Fitting a nanobody to a stress-response A/B barrel protein

The surface this nanobody covers is a patchwork of helix, strand and loop, with hydrophobic side chains lying among polar and charged ones. It belongs to a stress-response A/B barrel domain-containing protein from Chytriomycetaceae, and the sequence here may be just one domain of it.

Target: MVLIHTVAFTQLETATEAQIDAASAALSALAQSIESVEKVYFGRTFTTQRAKGYTHQLVVHLRGKDDLDVYAKHPEHVSVIQNHMVRIFDTANALAMDFEC

Starting nanobody: QVQLAETGGGLVQPGGARTLSCAASESGAVIANMGWYRQAPGKPRELVAEISYVESTKYGDSLKGRFTISRDNAANTVNLQMNNLAPEDTALYYCNAKVVSDTGNGNYWGQGTQVTVSS

Computed backbone of the complex, before any changes:
Amino acid sequence: MVLIHTVAFTQLETATEAQIDAASAALSALAQSIESVEKVYFGRTFTTQRAKGYTHQLVVHLRGKDDLDVYAKHPEHVSVIQNHMVRIFDTANALAMDFEC
Amino acid sequence: QVQLAETGGGLVQPGGARTLSCAASESGAVIANMGWYRQAPGKPRELVAEISYVESTKYGDSLKGRFTISRDNAANTVNLQMNNLAPEDTALYYCNAKVVSDTGNGNYWGQGTQVTVSS
């Protein structure tokens, strides 16, 4: 059983590529710092016609539904949000979708 | 959970000015956007102004530069400077905070502060 946690973001016009790269590294490090995080994928979409204005997708593999709240509140995750995500993405309007498989 | 405390409402004469302030409680949550909405009796709640963490702003269509929103990220406060107030600005003004949330509702509201513009 794995929870597929997916979030789509729209890059702010003021965000730089260096900031995006730093956020990518910080997100990837969560697989090492949070036990329930098995894998992290993050990248810019190369298909835009149906992307509805979203520019980047995050996919996180968690063990299951019970781990989502733990992940969301985890200090390392909150730190990535505070130091990176809210500064470069329109996080108030992010799209999130979750399913187990 | 985020709690919001509004201040600055009250009675004001037409043409006057007023500053609304809202403070968000410390909760460990990251607040992406803060803003102000208003609701007059019998009307739907409408956007007045919204400001992102990087201070990008959005204003309601009818306000035409009379209102200015600002925020202090260190203090988790948002202010609304309202100038040249008119009777049609009379409403209950609500502070809004949109937190980054992977679970549940990330959208929080204050109790509202009344602004009354009277002749």
């Amino acid at each position: 059983m794995v929870l597929i946690h997916t979030v789509a973001f729209t890059q702010l016009e003021t965000a730089t590529e260096a900031q995006i790269d730093a956020a990518s590294a910080a997100l990837s490090a969560l697989a090492q710092s949070i036990e329930s995080v098995e894998k992290v994928y993050f990248g810019r979409t190369f298909t835009t016609q149906r992307a509805k204005g979203y520019t980047h997708q995050l996919v996180v593999h968690l063990r299951g539904k019970d781990d989502l709240d733990v992940y969301a509140k985890h200090p390392e995750h909150v730190s990535v949000i505070q130091n990176h995500m809210v500064r470069i993405f329109d996080t108030a309007n992010a799209l999130a979708m979750d399913f187990e498989c | 959970q985020v709690q919001l405390a509004e201040t600055g409402g009250g009675l004001v004469q037409p043409g006057g000015a007023r500053t609304l302030s809202c403070a968000a409680s410390e909760s460990g949550a990251v607040i992406a956007n803060m803003g102000w909405y208003r609701q007059a009796p019998g009307k739907p709640r409408e956007l007045v102004a919204e400001i992102s963490y990087v201070e990008s702003t959005k204003y309601g269509d009818s306000l035409k530069g009379r209102f200015t929103i600002s925020r202090d990220n260190a203090a988790n406060t948002v202010n609304l400077q309202m100038n040249n107030l008119a009777p049609e600005d009379t409403a209950l003004y609500y502070c809004n905070a949109k937190v980054v949330s992977d679970t549940g509702n990330g959208n929080y509201w204050g109790q509202g502060t009344q602004v009354t513009v009277s002749s």

Numbering runs sequentially along each chain, without an antibody scheme. Initially, the binder's CDR1 loop lies against target I81, Q82, V86, T91 and A92. CDR2 meets target L12, V86 and R87, while CDR3 reaches H5, L68, A72, H77, I81 and A92.

All structures and binding effects here, however plausible, are computed rather than measured. Each variant is made from and compared with the baseline, the best design so far.

1. The Y53E variant shows greatly reduced predicted binding. In CDR2, Y53 rests against target helix residues V86 and R87, but with glutamate the binder cannot be placed reliably. A short, charged side chain is probably a poor substitute for the ring's broad face. The starting design remains the baseline.

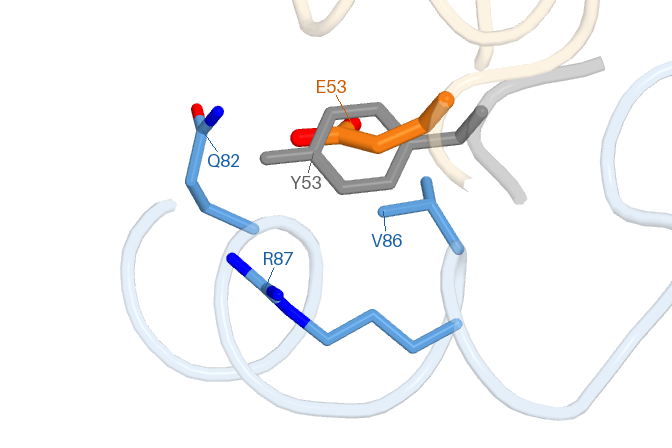
Y53E beside target Q82, V86 and R87, with the old side chain gray, the new one orange and target residues blue. Only one of the repeated predictions is pictured each time, with dashes for its possible hydrogen bonds; some don't hold up in repeat predictions, and the text doesn't count them.

2. The A32M variant's affinity is estimated to be far below the baseline's. A32 in CDR1 sits against target loop residues T91 and A92, where there may be no room for methionine. The variant has no dependable binding geometry to confirm that, and it is dropped.

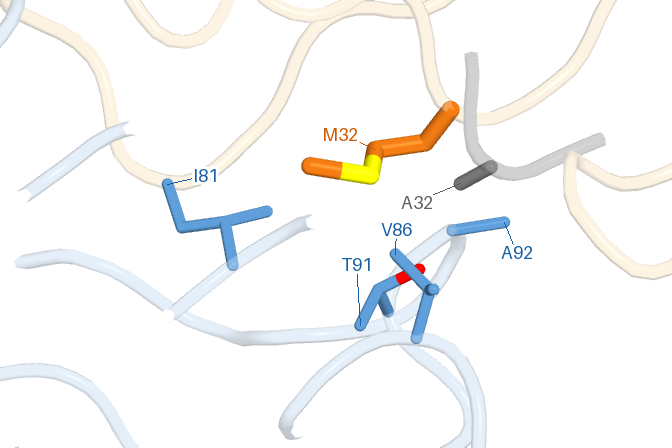
A32M with target I81, V86, T91 and A92.

3. With V30I and Y53A, predicted binding weakens sharply. V30 in CDR1 ordinarily touches target I81, Q82 and V86, and Y53 covers V86 and R87. Enlarging one while stripping the ring from the other leaves the binder's placement uncertain. The two effects cannot be separated, and neither edit is kept.

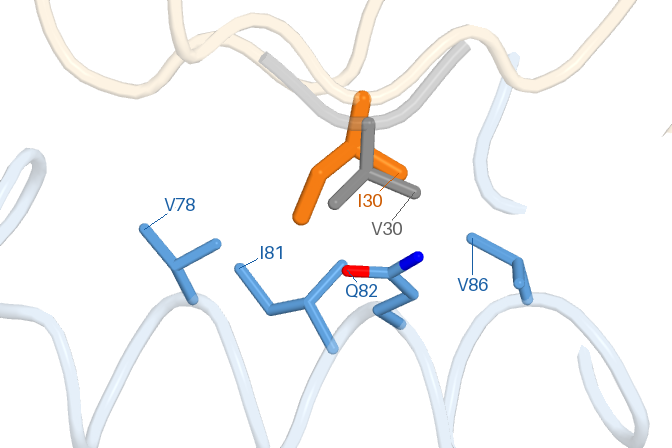
V30I with target V78, I81, Q82 and V86.

4. Once Y53S and T103I are introduced, the binder is expected to hold the target far more loosely. Serine removes the ring over target V86 and R87, while isoleucine replaces a CDR3 threonine touching target L68. No convincing complex emerges, and either edit could be responsible. Both are discarded.

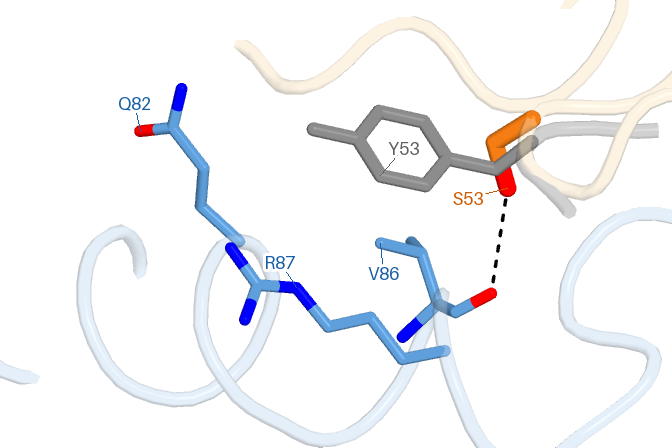
Y53S with target Q82, V86 and R87.

5. The predicted binding verdict on V100A: improved. In CDR3, valine leans on target I81, whereas alanine touches T91 instead. Nearby, binder D102 gains contact with target V7, and binder T103 with target A72. The smaller side chain seems to let the rest of the loop settle closer. V100A enters the baseline.

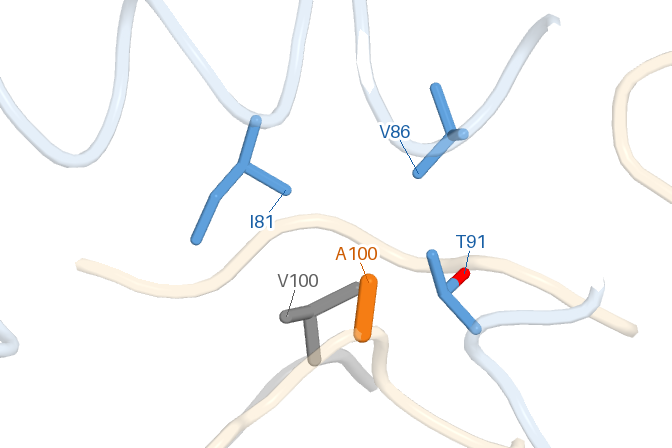
V100A with target I81, V86 and T91.

6. The binder with S52M is predicted to outbind the baseline. S52 in CDR2 makes no consistent contact, but methionine reaches target loop residues L12 and D90. Its long, flexible side chain plausibly spans a gap that serine cannot, giving the leucine a nonpolar partner. S52M is carried forward.

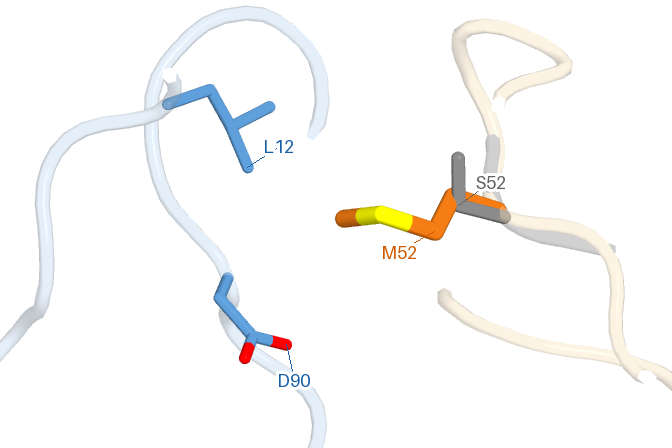
S52M with target L12 and D90.

7. The variant combining D102F and T103V shows improved predicted binding. In the current baseline, D102 touches and hydrogen-bonds to target H5. Phenylalanine instead nestles among target V7 and F9 on a strand, I81 on a helix, and loop residues T91 and A94. V103 keeps threonine's contacts with target L68 and A72. An aromatic ring in a largely hydrophobic pocket is an appealing explanation, but valine also suits its nonpolar neighbors, and neither edit is tested alone. Both join the baseline.

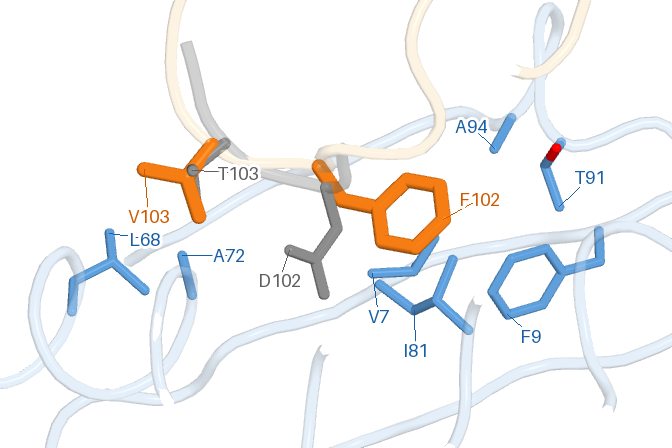
D102F and T103V with target V7, F9, L68, A72, I81, T91 and A94.

8. The N33W variant's affinity is estimated to be much lower than the baseline's. At this CDR1 position, tryptophan retains asparagine's contact with target A92 and adds a hydrogen bond to D90, while binder V54 loses target L12. The bulky ring may displace CDR2, though the contacts do not fully explain so large a drop. N33 stays.

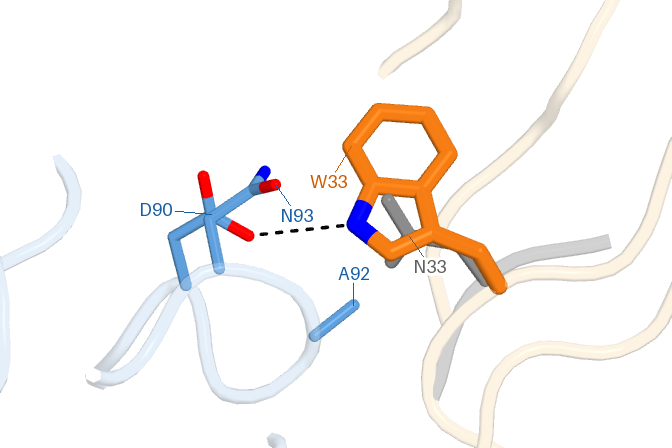
N33W with target D90, A92 and N93.

9. With Y53F, predicted binding holds about steady. The baseline's tyrosine now hydrogen-bonds to target Q82 as well as lying against V86 and R87. Phenylalanine gives up the bond but preserves the packing, suggesting that the hydroxyl adds little. With no clear gain, the baseline keeps Y53.

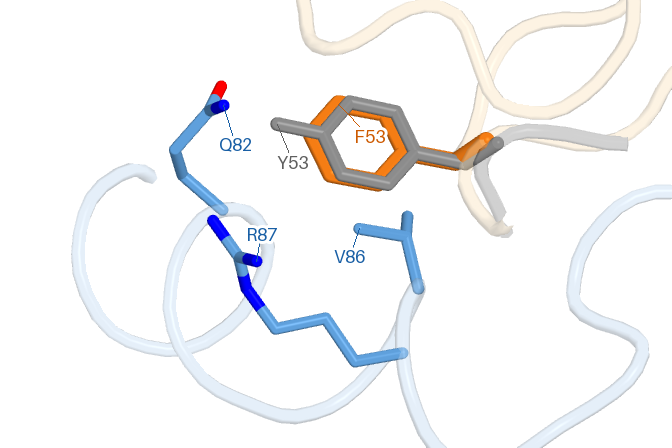
Y53F with target Q82, V86 and R87.

10. Once A100V restores the original valine, the binder is expected to bind more loosely. Valine keeps alanine's contact with target T91 and regains I81, but binder F102 loses target I81, T91 and A94. The two CDR3 side chains appear to compete for space, so a contact gained at one position costs the other. A100 stays.

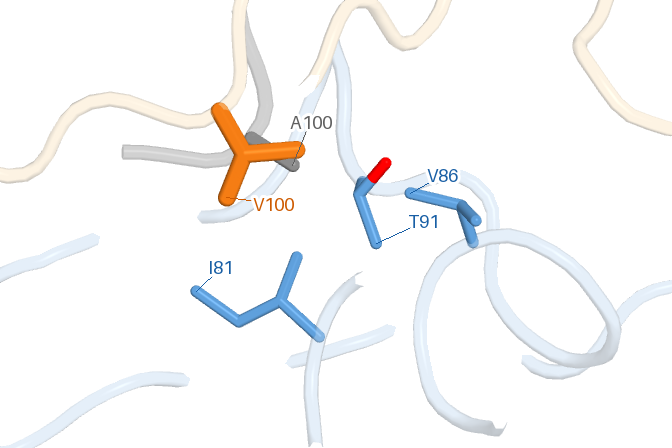
A100V with target I81, V86 and T91.

11. The predicted binding verdict on N33G: much worse. Asparagine's contact with target A92 disappears, and binder M52 comes away from target L12 and D90. Glycine has no side chain and makes a backbone more flexible, so it may deprive the neighboring CDR2 of support. The edit is dropped.

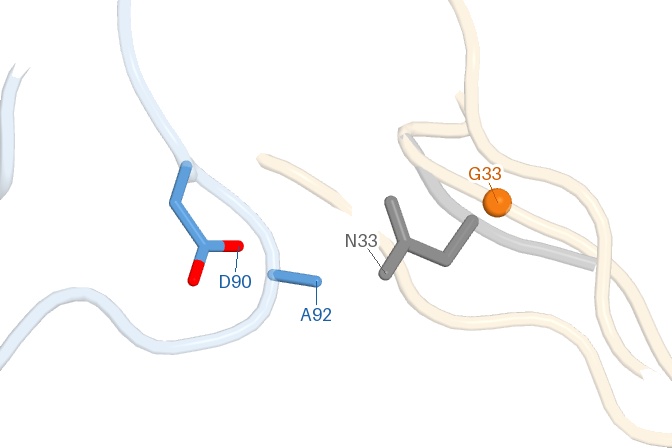
N33G with target D90 and A92.

12. The binder with K98Y is predicted to underperform the baseline. Both lysine and tyrosine touch target A92 from this CDR3 position, but in the variant, binder A100 loses target T91. The rigid ring may nudge the loop out of place where a flexible chain fits. K98 is retained.

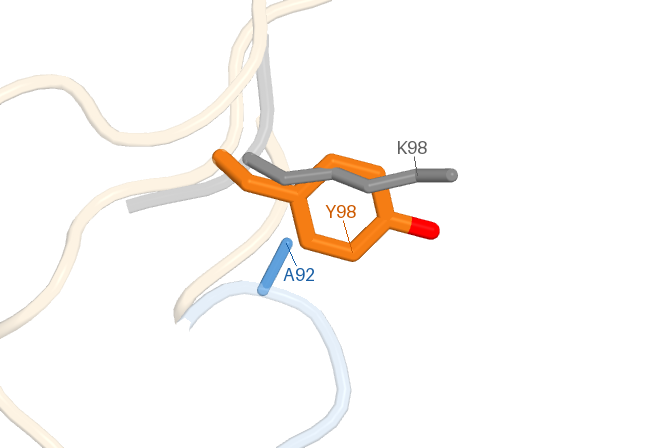
K98Y with target A92.

13. The Y53L variant shows reduced predicted binding. Leucine still meets target V86 but lacks tyrosine's contact with R87 and hydrogen bond to Q82. Binder A32 also loses target A92, and binder M52 loses target D90. Since phenylalanine manages without that hydrogen bond, the missing flat ring is the likelier cause. The baseline is unchanged.

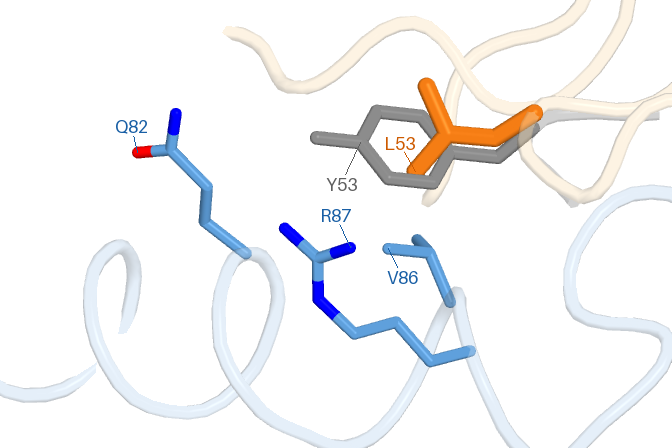
Y53L with target Q82, V86 and R87.

14. The A100H variant's affinity is estimated to be far lower than the baseline's. Where alanine touches only target T91, histidine meets F9, I81 and T91 and hydrogen-bonds to the T91 backbone. Binder F102 loses those very residues and picks up target H5. As with valine, extra bulk here seems to crowd the phenylalanine out of its seat. A100 is kept.

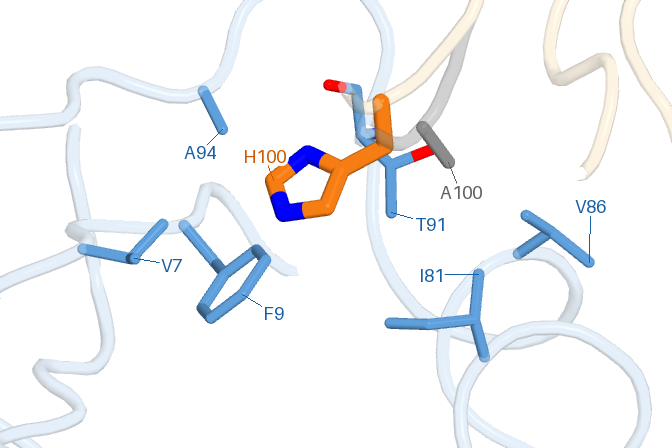
A100H with target V7, F9, I81, V86, T91 and A94.

15. With N33G and F102E, predicted binding weakens greatly. Glutamate touches target H5 and V7 and hydrogen-bonds to H77, abandoning phenylalanine's contacts with F9, I81, T91 and A94. Glycine again loses target A92, binder M52 loses target L12 and D90, and binder V30 loses target V86. A charge probably suits the hydrophobic pocket poorly, but N33G alone already causes a large drop, so the cost of F102E is unknown. Neither is kept.

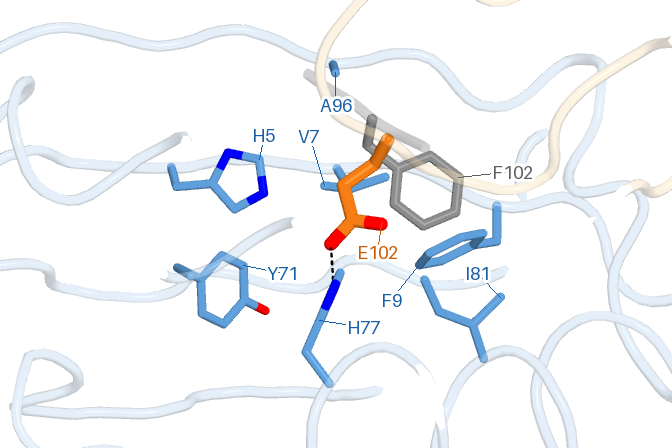
F102E with target H5, V7, F9, Y71, H77, I81 and A96.

16. Once Y53S is introduced on its own, the binder is expected to hold the target more loosely. Serine hydrogen-bonds to the backbone of target V86, replacing tyrosine's packing against V86 and R87 and its bond to Q82. Binder M52 and V54 lose target D90 and L12, respectively. The new bond apparently cannot make up for the ring, and Y53 stays.

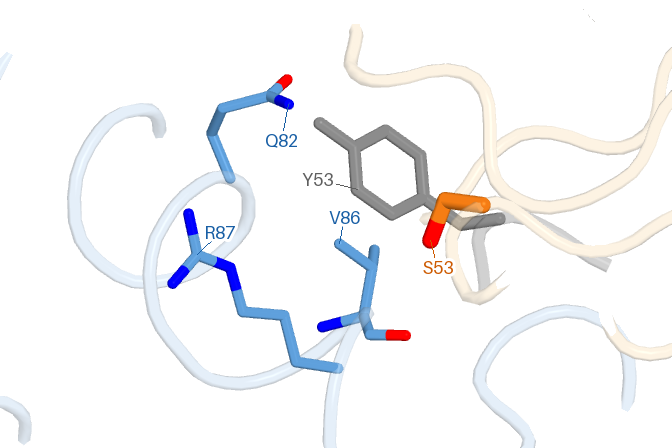
Y53S with target Q82, V86 and R87.

17. The predicted binding verdict on K98R: roughly steady. Arginine preserves lysine's contact with target A92 and adds a hydrogen bond to N93. Both side chains are long, flexible and positive, and the extra bond may merely replace one with water. The baseline keeps K98.

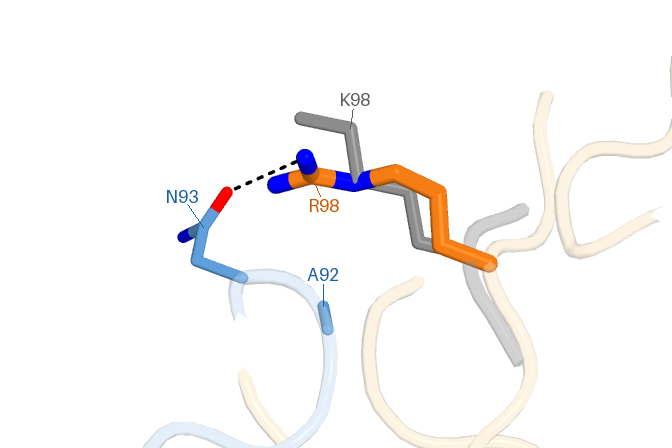
K98R with target A92 and N93.

The best design overall is the one from variant 7, carrying S52M, V100A, D102F and T103V. Its predicted binding is far better than the starting nanobody's, and its interface is modelled with confidence.

Final nanobody: QVQLAETGGGLVQPGGARTLSCAASESGAVIANMGWYRQAPGKPRELVAEIMYVESTKYGDSLKGRFTISRDNAANTVNLQMNNLAPEDTALYYCNAKVASFVGNGNYWGQGTQVTVSS

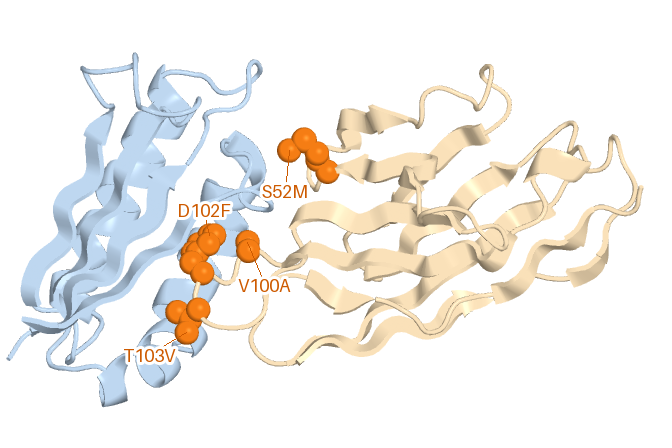
The whole final complex, with the target pale blue, the binder pale orange and side chains that differ from the start as orange spheres.

What does this target want from a binder? In CDR3, the predictions favor nonpolar side chains with room to settle. Binder F102 lies among target V7, F9, I81, T91 and A94, and binder V103 against target L68 and A72, a benefit seen only as a pair. Position 100 does best with a small alanine, while position 98 accepts lysine or arginine.

In CDR2, they favor methionine at 52, reaching target L12 and D90, and a tyrosine or phenylalanine ring at 53 over target V86 and R87. In CDR1, A32 and N33 beside target A92 fare better than the replacements tried. Binder V30 and V54 add nonpolar contacts, though no variant isolates their contribution.

The predictions argue against bulk at binder positions 32 and 100, glycine or tryptophan at 33, tyrosine at 98, and removing the ring at 53. They also caution against chasing hydrogen bonds at the expense of packing: on this surface, what an edit does to its neighbors can matter more than the contacts it makes itself.